Shaping a nanobody against a Diorhabda protein D2-like target

The target is protein D2-like from Diorhabda, possibly a single domain of it: MFLKTLAFGCYKAIIFLSRHVSWSEKGLVPDILEKPPPNVLKVKYPRATVKDGAIIPARYTKLAPKVIWDVDKKGTHYSLVMTDIDAPSRQKPFLREWHHWLVVNIPDNHFEKGDTLTEYIGAGPPKGTGLHRFVFLLLKQPNSISFPSYRISKTHYKGRPKFQTQTFIKKHNMEIYAGTFFEAEYDEFVDEVHKQIRLAEYLDLTKSQTF

The starting nanobody, numbered sequentially rather than by an antibody scheme: QVQLQESGGGLVQAGGSLRLSCAASGGDVFPFLLAWFRQAPGKAREFAAGIWVFGGTVDYEDSVKGRFTISRDNAKNTMYLQMNSLKPEDTAVYYCAARVFEDGPGPILSTEEAYWGKGTQVTVSS

All structures and binding outcomes here are computed predictions, not laboratory measurements.

Problem: The binder's CDR2 residue Trp52 rests against target Tyr157, Ile197 and Arg198, while Val53 makes no lasting contact. If only gains in predicted binding count, does Trp52→Asn + Val53→Leu qualify?

Solution: It doesn't; predicted binding falls, and the starting design remains the template, the best so far. The variant has no reliable pose. Losing the broad ring may be responsible, but the swaps are not separated.

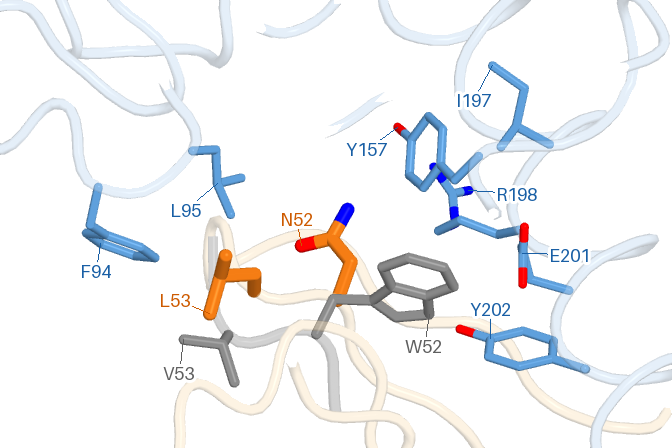
Trp52→Asn + Val53→Leu near target Tyr157, Ile197 and Arg198, with old side chains gray, new ones orange and target residues blue. Dashes in these pictures mark polar contacts in a single prediction; the text follows the consensus of the predictions, so the two can differ.

Problem: Binder Phe54 touches target Leu95 and Tyr157. In CDR3, Arg99 forms a salt bridge with target Glu201, touches Leu205 and lies near like-charged Lys158. Evaluate Phe54→Val + Arg99→Leu: better, worse or equivalent?

Solution: A worse binder, by prediction, with uncertain placement. Removing either the ring or the charge could explain it.

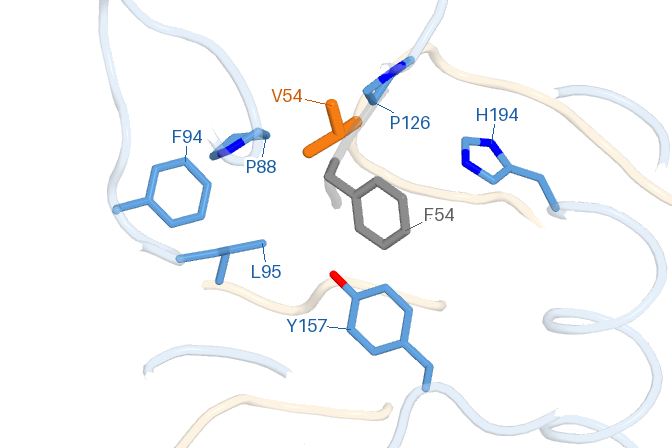
Phe54→Val near target Phe94, Leu95 and Tyr157.

Problem: Binder Trp52 lies against target Tyr157, Ile197 and Arg198, and Ile108 against target Leu102 and Leu117. True or false: with Trp52→Glu + Ile108→Phe, predicted binding falls below the template's.

Solution: True, it is expected to bind less well. No dependable pose emerges, though losing tryptophan is again a suspect.

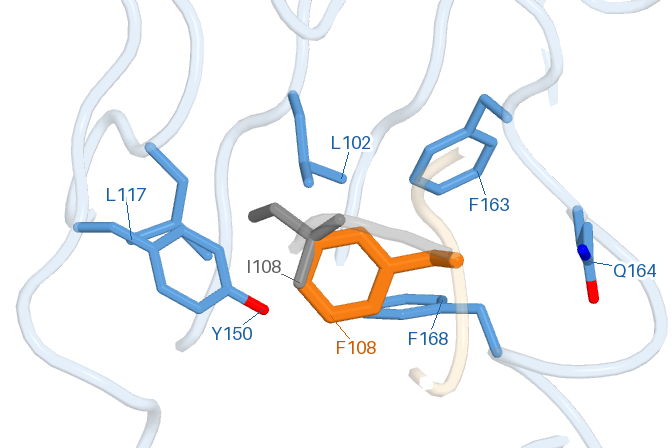
Ile108→Phe near target Leu102, Leu117 and Phe168.

Problem: Binder Arg99 pairs with target Glu201, and Ser110 grazes target Gly159. Is the Arg99→His + Ser110→Arg variant worse?

Solution: Yes, it is predicted to be worse, and its pose is unresolved. Histidine, shorter and mostly neutral, may fail to replace the salt bridge, as leucine would.

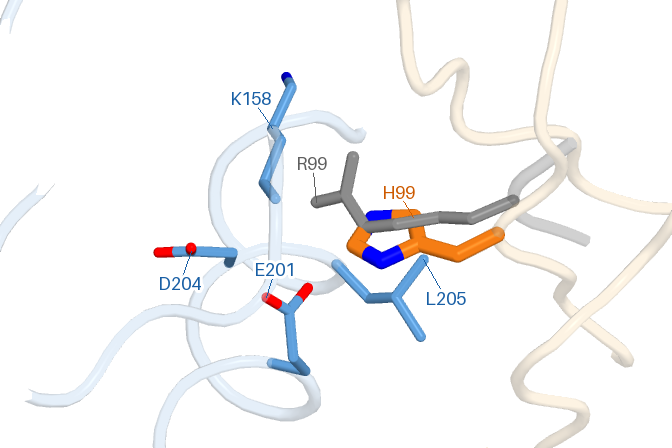
Arg99→His near target Lys158, Glu201 and Asp204.

Problem: Binder Gly50 just brushes target Tyr202, and Val53 has no regular partner. Does Gly50→Leu + Val53→Leu weaken binding?

Solution: Yes, modelled binding is weaker. Leucine might crowd target Tyr202, but without a trustworthy pose this is conjecture.

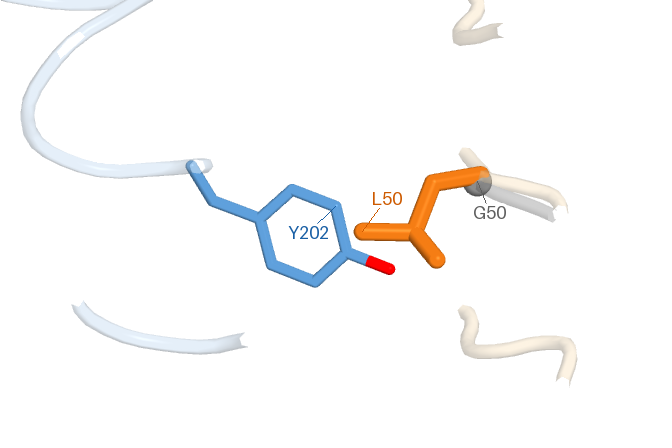
Gly50→Leu beside target Tyr202, with the variant overlaid on the earlier pose.

Problem: Binder Phe32, in CDR1, leans on target Tyr157, and Thr57, in CDR2, on target Arg198. Does Phe32→Tyr + Thr57→Ser qualify as an improvement?

Solution: It qualifies; predicted binding rises greatly, and this becomes the template. Both residues keep their partners. Binder Arg99 adds a salt bridge to target Asp204, while Phe101 leaves target Lys162. Tyrosine's hydroxyl may suit the charged surroundings, but neither swap can take sole credit.

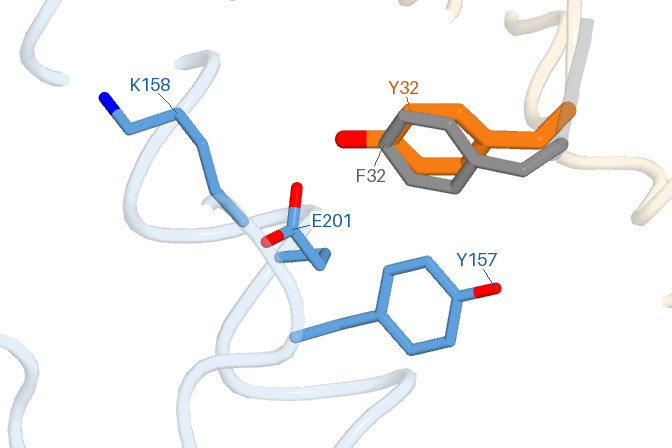
Phe32→Tyr near target Tyr157, Lys158 and Glu201.

Problem: Binder Tyr32 touches target Tyr157, and Glu112 touches target Lys158. Evaluate Tyr32→Glu + Glu112→Asn: better, worse or equivalent?

Solution: Far worse in the prediction. Both contacts persist, but binder Arg45 loses target Gln209 and Phe101 loses target Leu95. Plausibly, adding an acid near target Glu201 and removing one beside Lys158 spoils the charge matching.

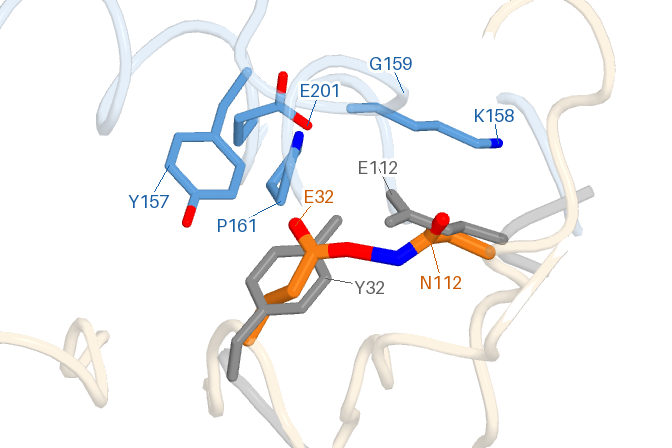
Tyr32→Glu + Glu112→Asn near target Tyr157, Lys158 and Glu201.

Problem: In the binder's CDR3, Phe101 meets target Leu95, Tyr157 and Pro161, and Pro107 meets target Phe163, Gln164, Thr167 and Phe168. True or false: Phe101→Leu + Pro107→Arg lowers predicted binding.

Solution: False; it is predicted to bind better and becomes the template. Leu101 trades target Tyr157 for Lys162, while Arg107 only skims target Gln164. Binder Ile108 gains target Thr167, and Trp116 hydrogen-bonds to target Ser208. The loop may settle more comfortably, through either swap or both.

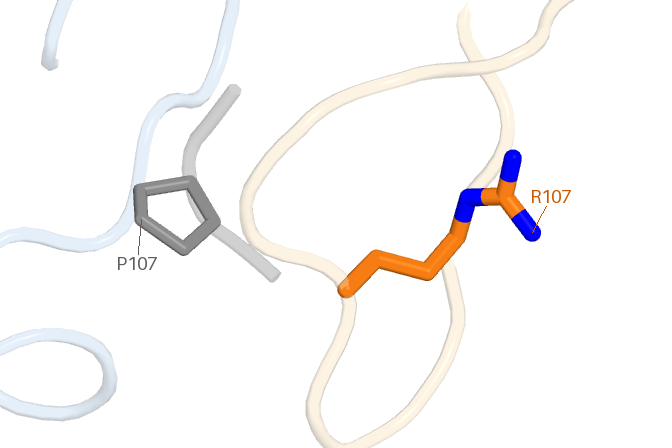
Pro107→Arg, with the old binder overlaid on the new pose and no target residue near enough to draw.

Problem: Binder Trp52 contacts target Tyr157, Arg198 and Glu201 and hydrogen-bonds to Tyr202. Is the Trp52→Leu variant worse?

Solution: Yes, its computed binding is worse. Leucine keeps only target Arg198. This lone swap suggests that the site needs tryptophan's breadth and ring NH, which fits the asparagine and glutamate results.

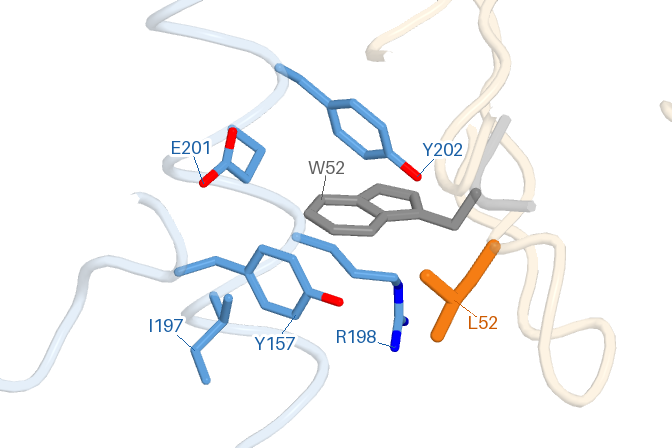
Trp52→Leu among target Tyr157, Arg198, Glu201 and Tyr202.

Problem: Binder Tyr32 sits against target Tyr157. Does Tyr32→Trp make a weaker binder?

Solution: Yes, weaker as modelled. The new ring touches target Glu201 instead, and binder Trp52 loses that contact and its hydrogen bond to target Tyr202. The extra bulk probably disturbs its neighbor.

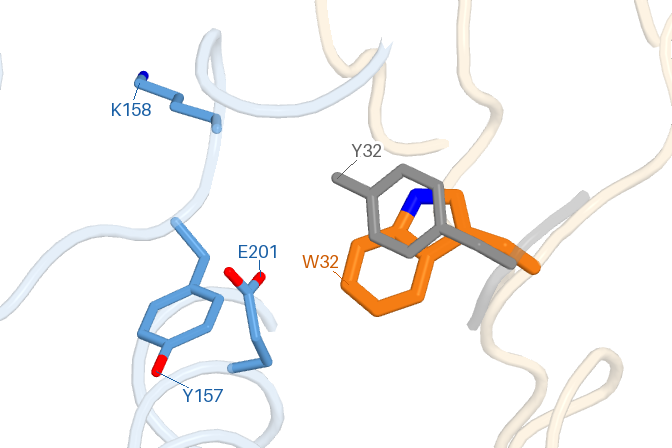
Tyr32→Trp near target Tyr157 and Glu201.

Problem: The binder's CDR3 residue Gly106 lightly touches target Gln164 and Thr167. Does Gly106→Val qualify as a gain?

Solution: It doesn't; predicted binding is about flat, so the template stays. Valine finds no consistent partner, so it presumably adds little.

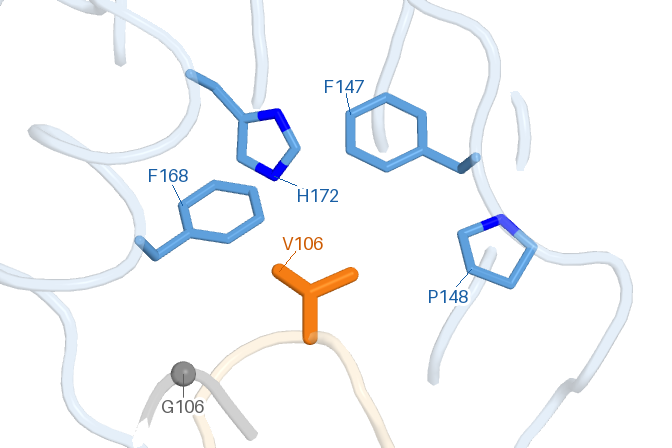
Gly106→Val near target Phe168 and His172, with the old binder overlaid on the new pose.

Problem: Binder Ser57 touches target Arg198, and Ile108 nestles against target Phe163, Thr167, Phe168 and Lys171. Evaluate Ser57→Gln + Ile108→Ser: better, worse or equivalent?

Solution: Roughly equivalent in the model, and not kept. Gln57 retains target Arg198. The pose shifts, leaving Ser108 grazing target Tyr150, Lys158 and Gly159, while binder Arg107 reaches Tyr150. That rearrangement may offset the lost hydrophobic packing.

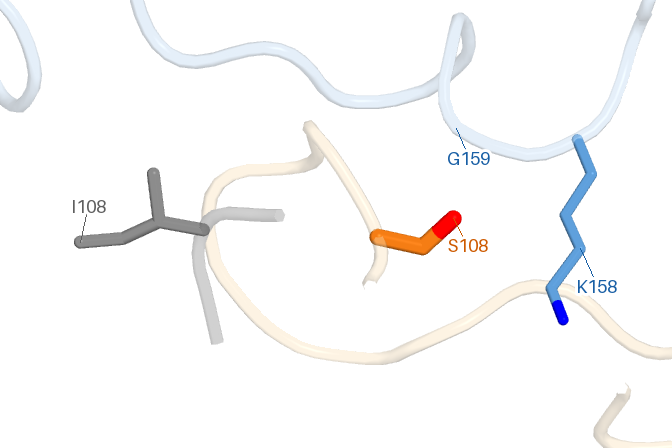
Ile108→Ser near target Lys158 and Gly159, with the old binder overlaid on the new pose.

Problem: Binder Gly106 lies at the fringe of target Gln164 and Thr167. True or false: with Gly106→Leu, predicted binding drops.

Solution: False; it is expected to bind about as well, and the template stands. Leucine merely brushes target Thr167. As with valine, there seems little here to grip.

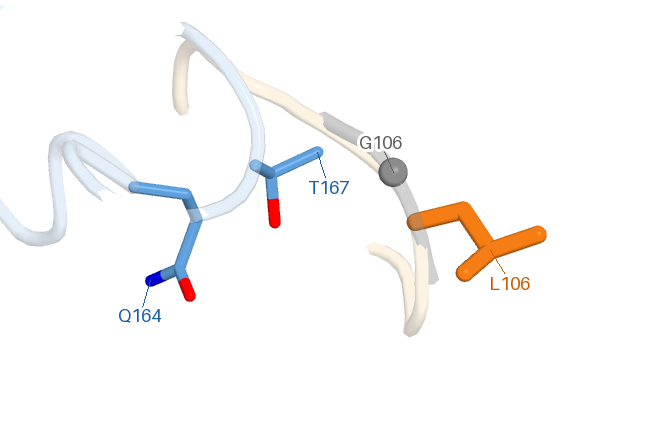
Gly106→Leu near target Gln164 and Thr167.

Problem: Binder Leu101 contacts target Leu95, Pro161 and Lys162, and Ser110 skims target Gly159. Is the Leu101→Ala + Ser110→Phe variant worse?

Solution: Yes, the prediction is worse. Alanine retains only target Pro161, Phe110 finds no stable contact, and binder Glu112 and Trp116 each lose a hydrogen bond. Alanine may underfill its site, though either swap could be responsible.

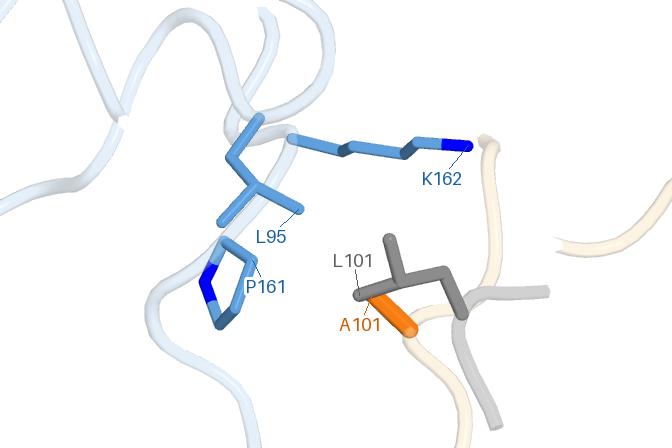
Leu101→Ala near target Leu95, Pro161 and Lys162.

Problem: Late in the binder's CDR3, Ala114 hardly reaches target Leu205 and Ser208. Does Ala114→Asp weaken binding?

Solution: No, predicted binding is stronger, and this becomes the template. Aspartate presses against both helix residues and hydrogen-bonds to target Ser208, while binder Trp52 adds packing with target Tyr202. A longer, polar side chain likely bridges a gap that alanine leaves.

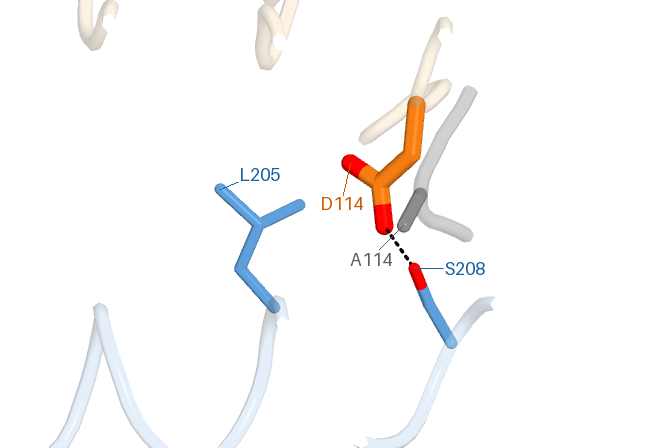
Ala114→Asp beside target Leu205 and Ser208.

Problem: Binder Leu109 rests on target Tyr150 and Phe163, and Ser110 now hydrogen-bonds to the backbone of target Pro161. Does Leu109→Gly + Ser110→Ala qualify as an improvement?

Solution: It doesn't; computed binding goes down. Ala110 bonds to target Pro161 through its own backbone and touches Lys162, but Gly109 makes only glancing contacts. Losing leucine's packing on the two rings is a plausible, unisolated cause.

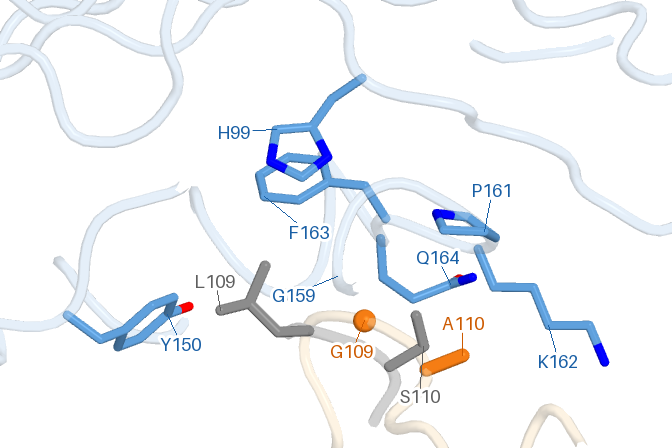
Leu109→Gly + Ser110→Ala near target Tyr150, Pro161 and Phe163.

Problem: Binder Leu101 now lies against target Pro161 and Lys162. Evaluate Leu101→Pro: better, worse or equivalent?

Solution: A worse binder, as predicted by the model. Proline touches target Leu95 and Pro161 but not Lys162, which also loses its salt bridge with binder Asp103. Like alanine, proline may be too short, and it could constrain the loop.

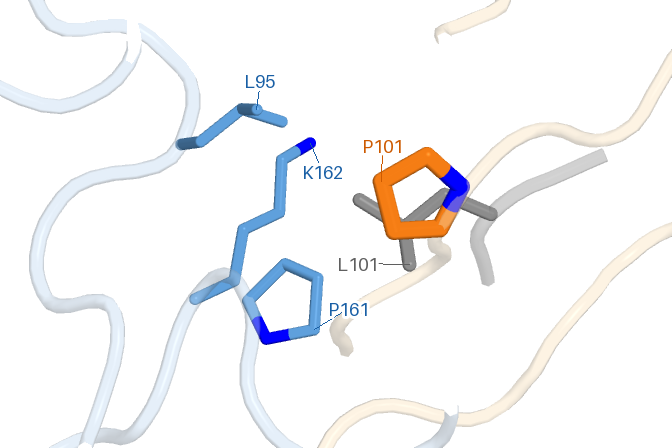
Leu101→Pro near target Leu95, Pro161 and Lys162.

Problem: Binder Asp59, in CDR2, forms a salt bridge with target Arg198 and a hydrogen bond with Tyr202, while Ser110 bonds to target Pro161's backbone. True or false: Asp59→Asn + Ser110→Ile reduces predicted binding.

Solution: True; it is predicted to bind far less well, with no credible pose. Asparagine lacks the charge and isoleucine the hydroxyl, so either loss could matter.

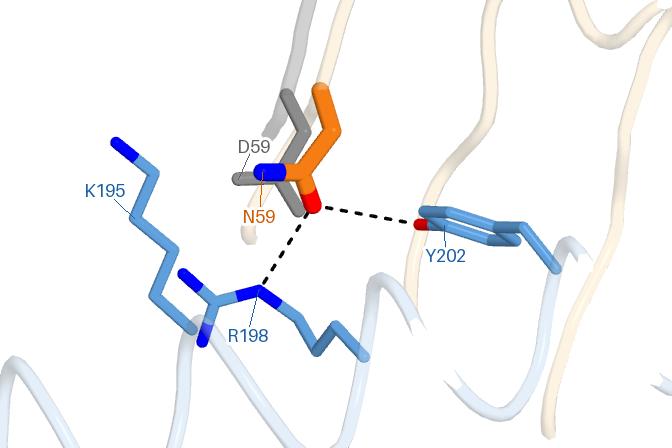
Asp59→Asn near target Lys195, Arg198 and Tyr202.

The best design carries Phe32→Tyr + Thr57→Ser + Phe101→Leu + Pro107→Arg + Ala114→Asp. It is predicted to bind far better than the start, with a confidently modelled interface: QVQLQESGGGLVQAGGSLRLSCAASGGDVFPYLLAWFRQAPGKAREFAAGIWVFGGSVDYEDSVKGRFTISRDNAKNTMYLQMNSLKPEDTAVYYCAARVLEDGPGRILSTEEDYWGKGTQVTVSS

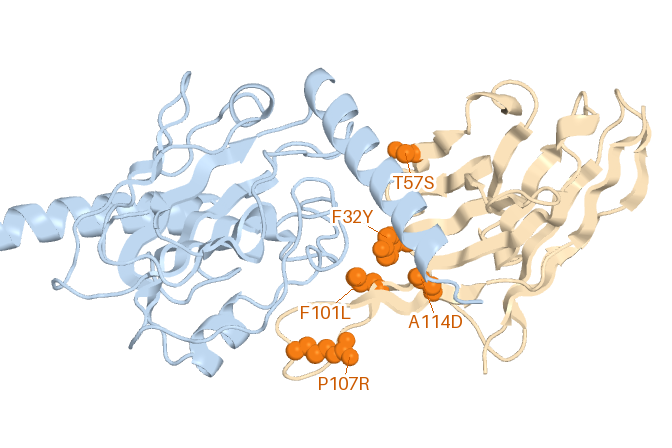
The final complex, with the target pale blue, the binder pale orange and changed side chains as orange spheres.

The predictions favor a binder that matches the target's helical stretch from Arg198 to Ser208 with both rings and charges. Single swaps support tryptophan at binder position 52, spanning target Tyr157, Arg198, Glu201 and Tyr202; tyrosine at 32, which ends up hydrogen-bonded to target Glu201; and aspartate at 114, facing target Ser208. Paired swaps suggest keeping binder Asp59 opposite target Arg198 and Arg99 opposite target Glu201 and Asp204. The binder's framework residues Phe37, Phe47 and Trp116 cover target Tyr202, Leu205 and Thr206, though they go untested.

Along the target's loops, the predictions favor leucine at binder 101 against target Pro161 and Lys162 and, less certainly, Phe54 against target Leu95, Leu109 against target Tyr150 and Phe163, and Ser110 and Glu112 left in place. Binder positions 57, 106 and 108 appear more tolerant. The models argue against shrinking 52, enlarging 32, putting proline at 101 or neutralizing the salt bridges, and added hydrophobic bulk at 106 brings no predicted gain.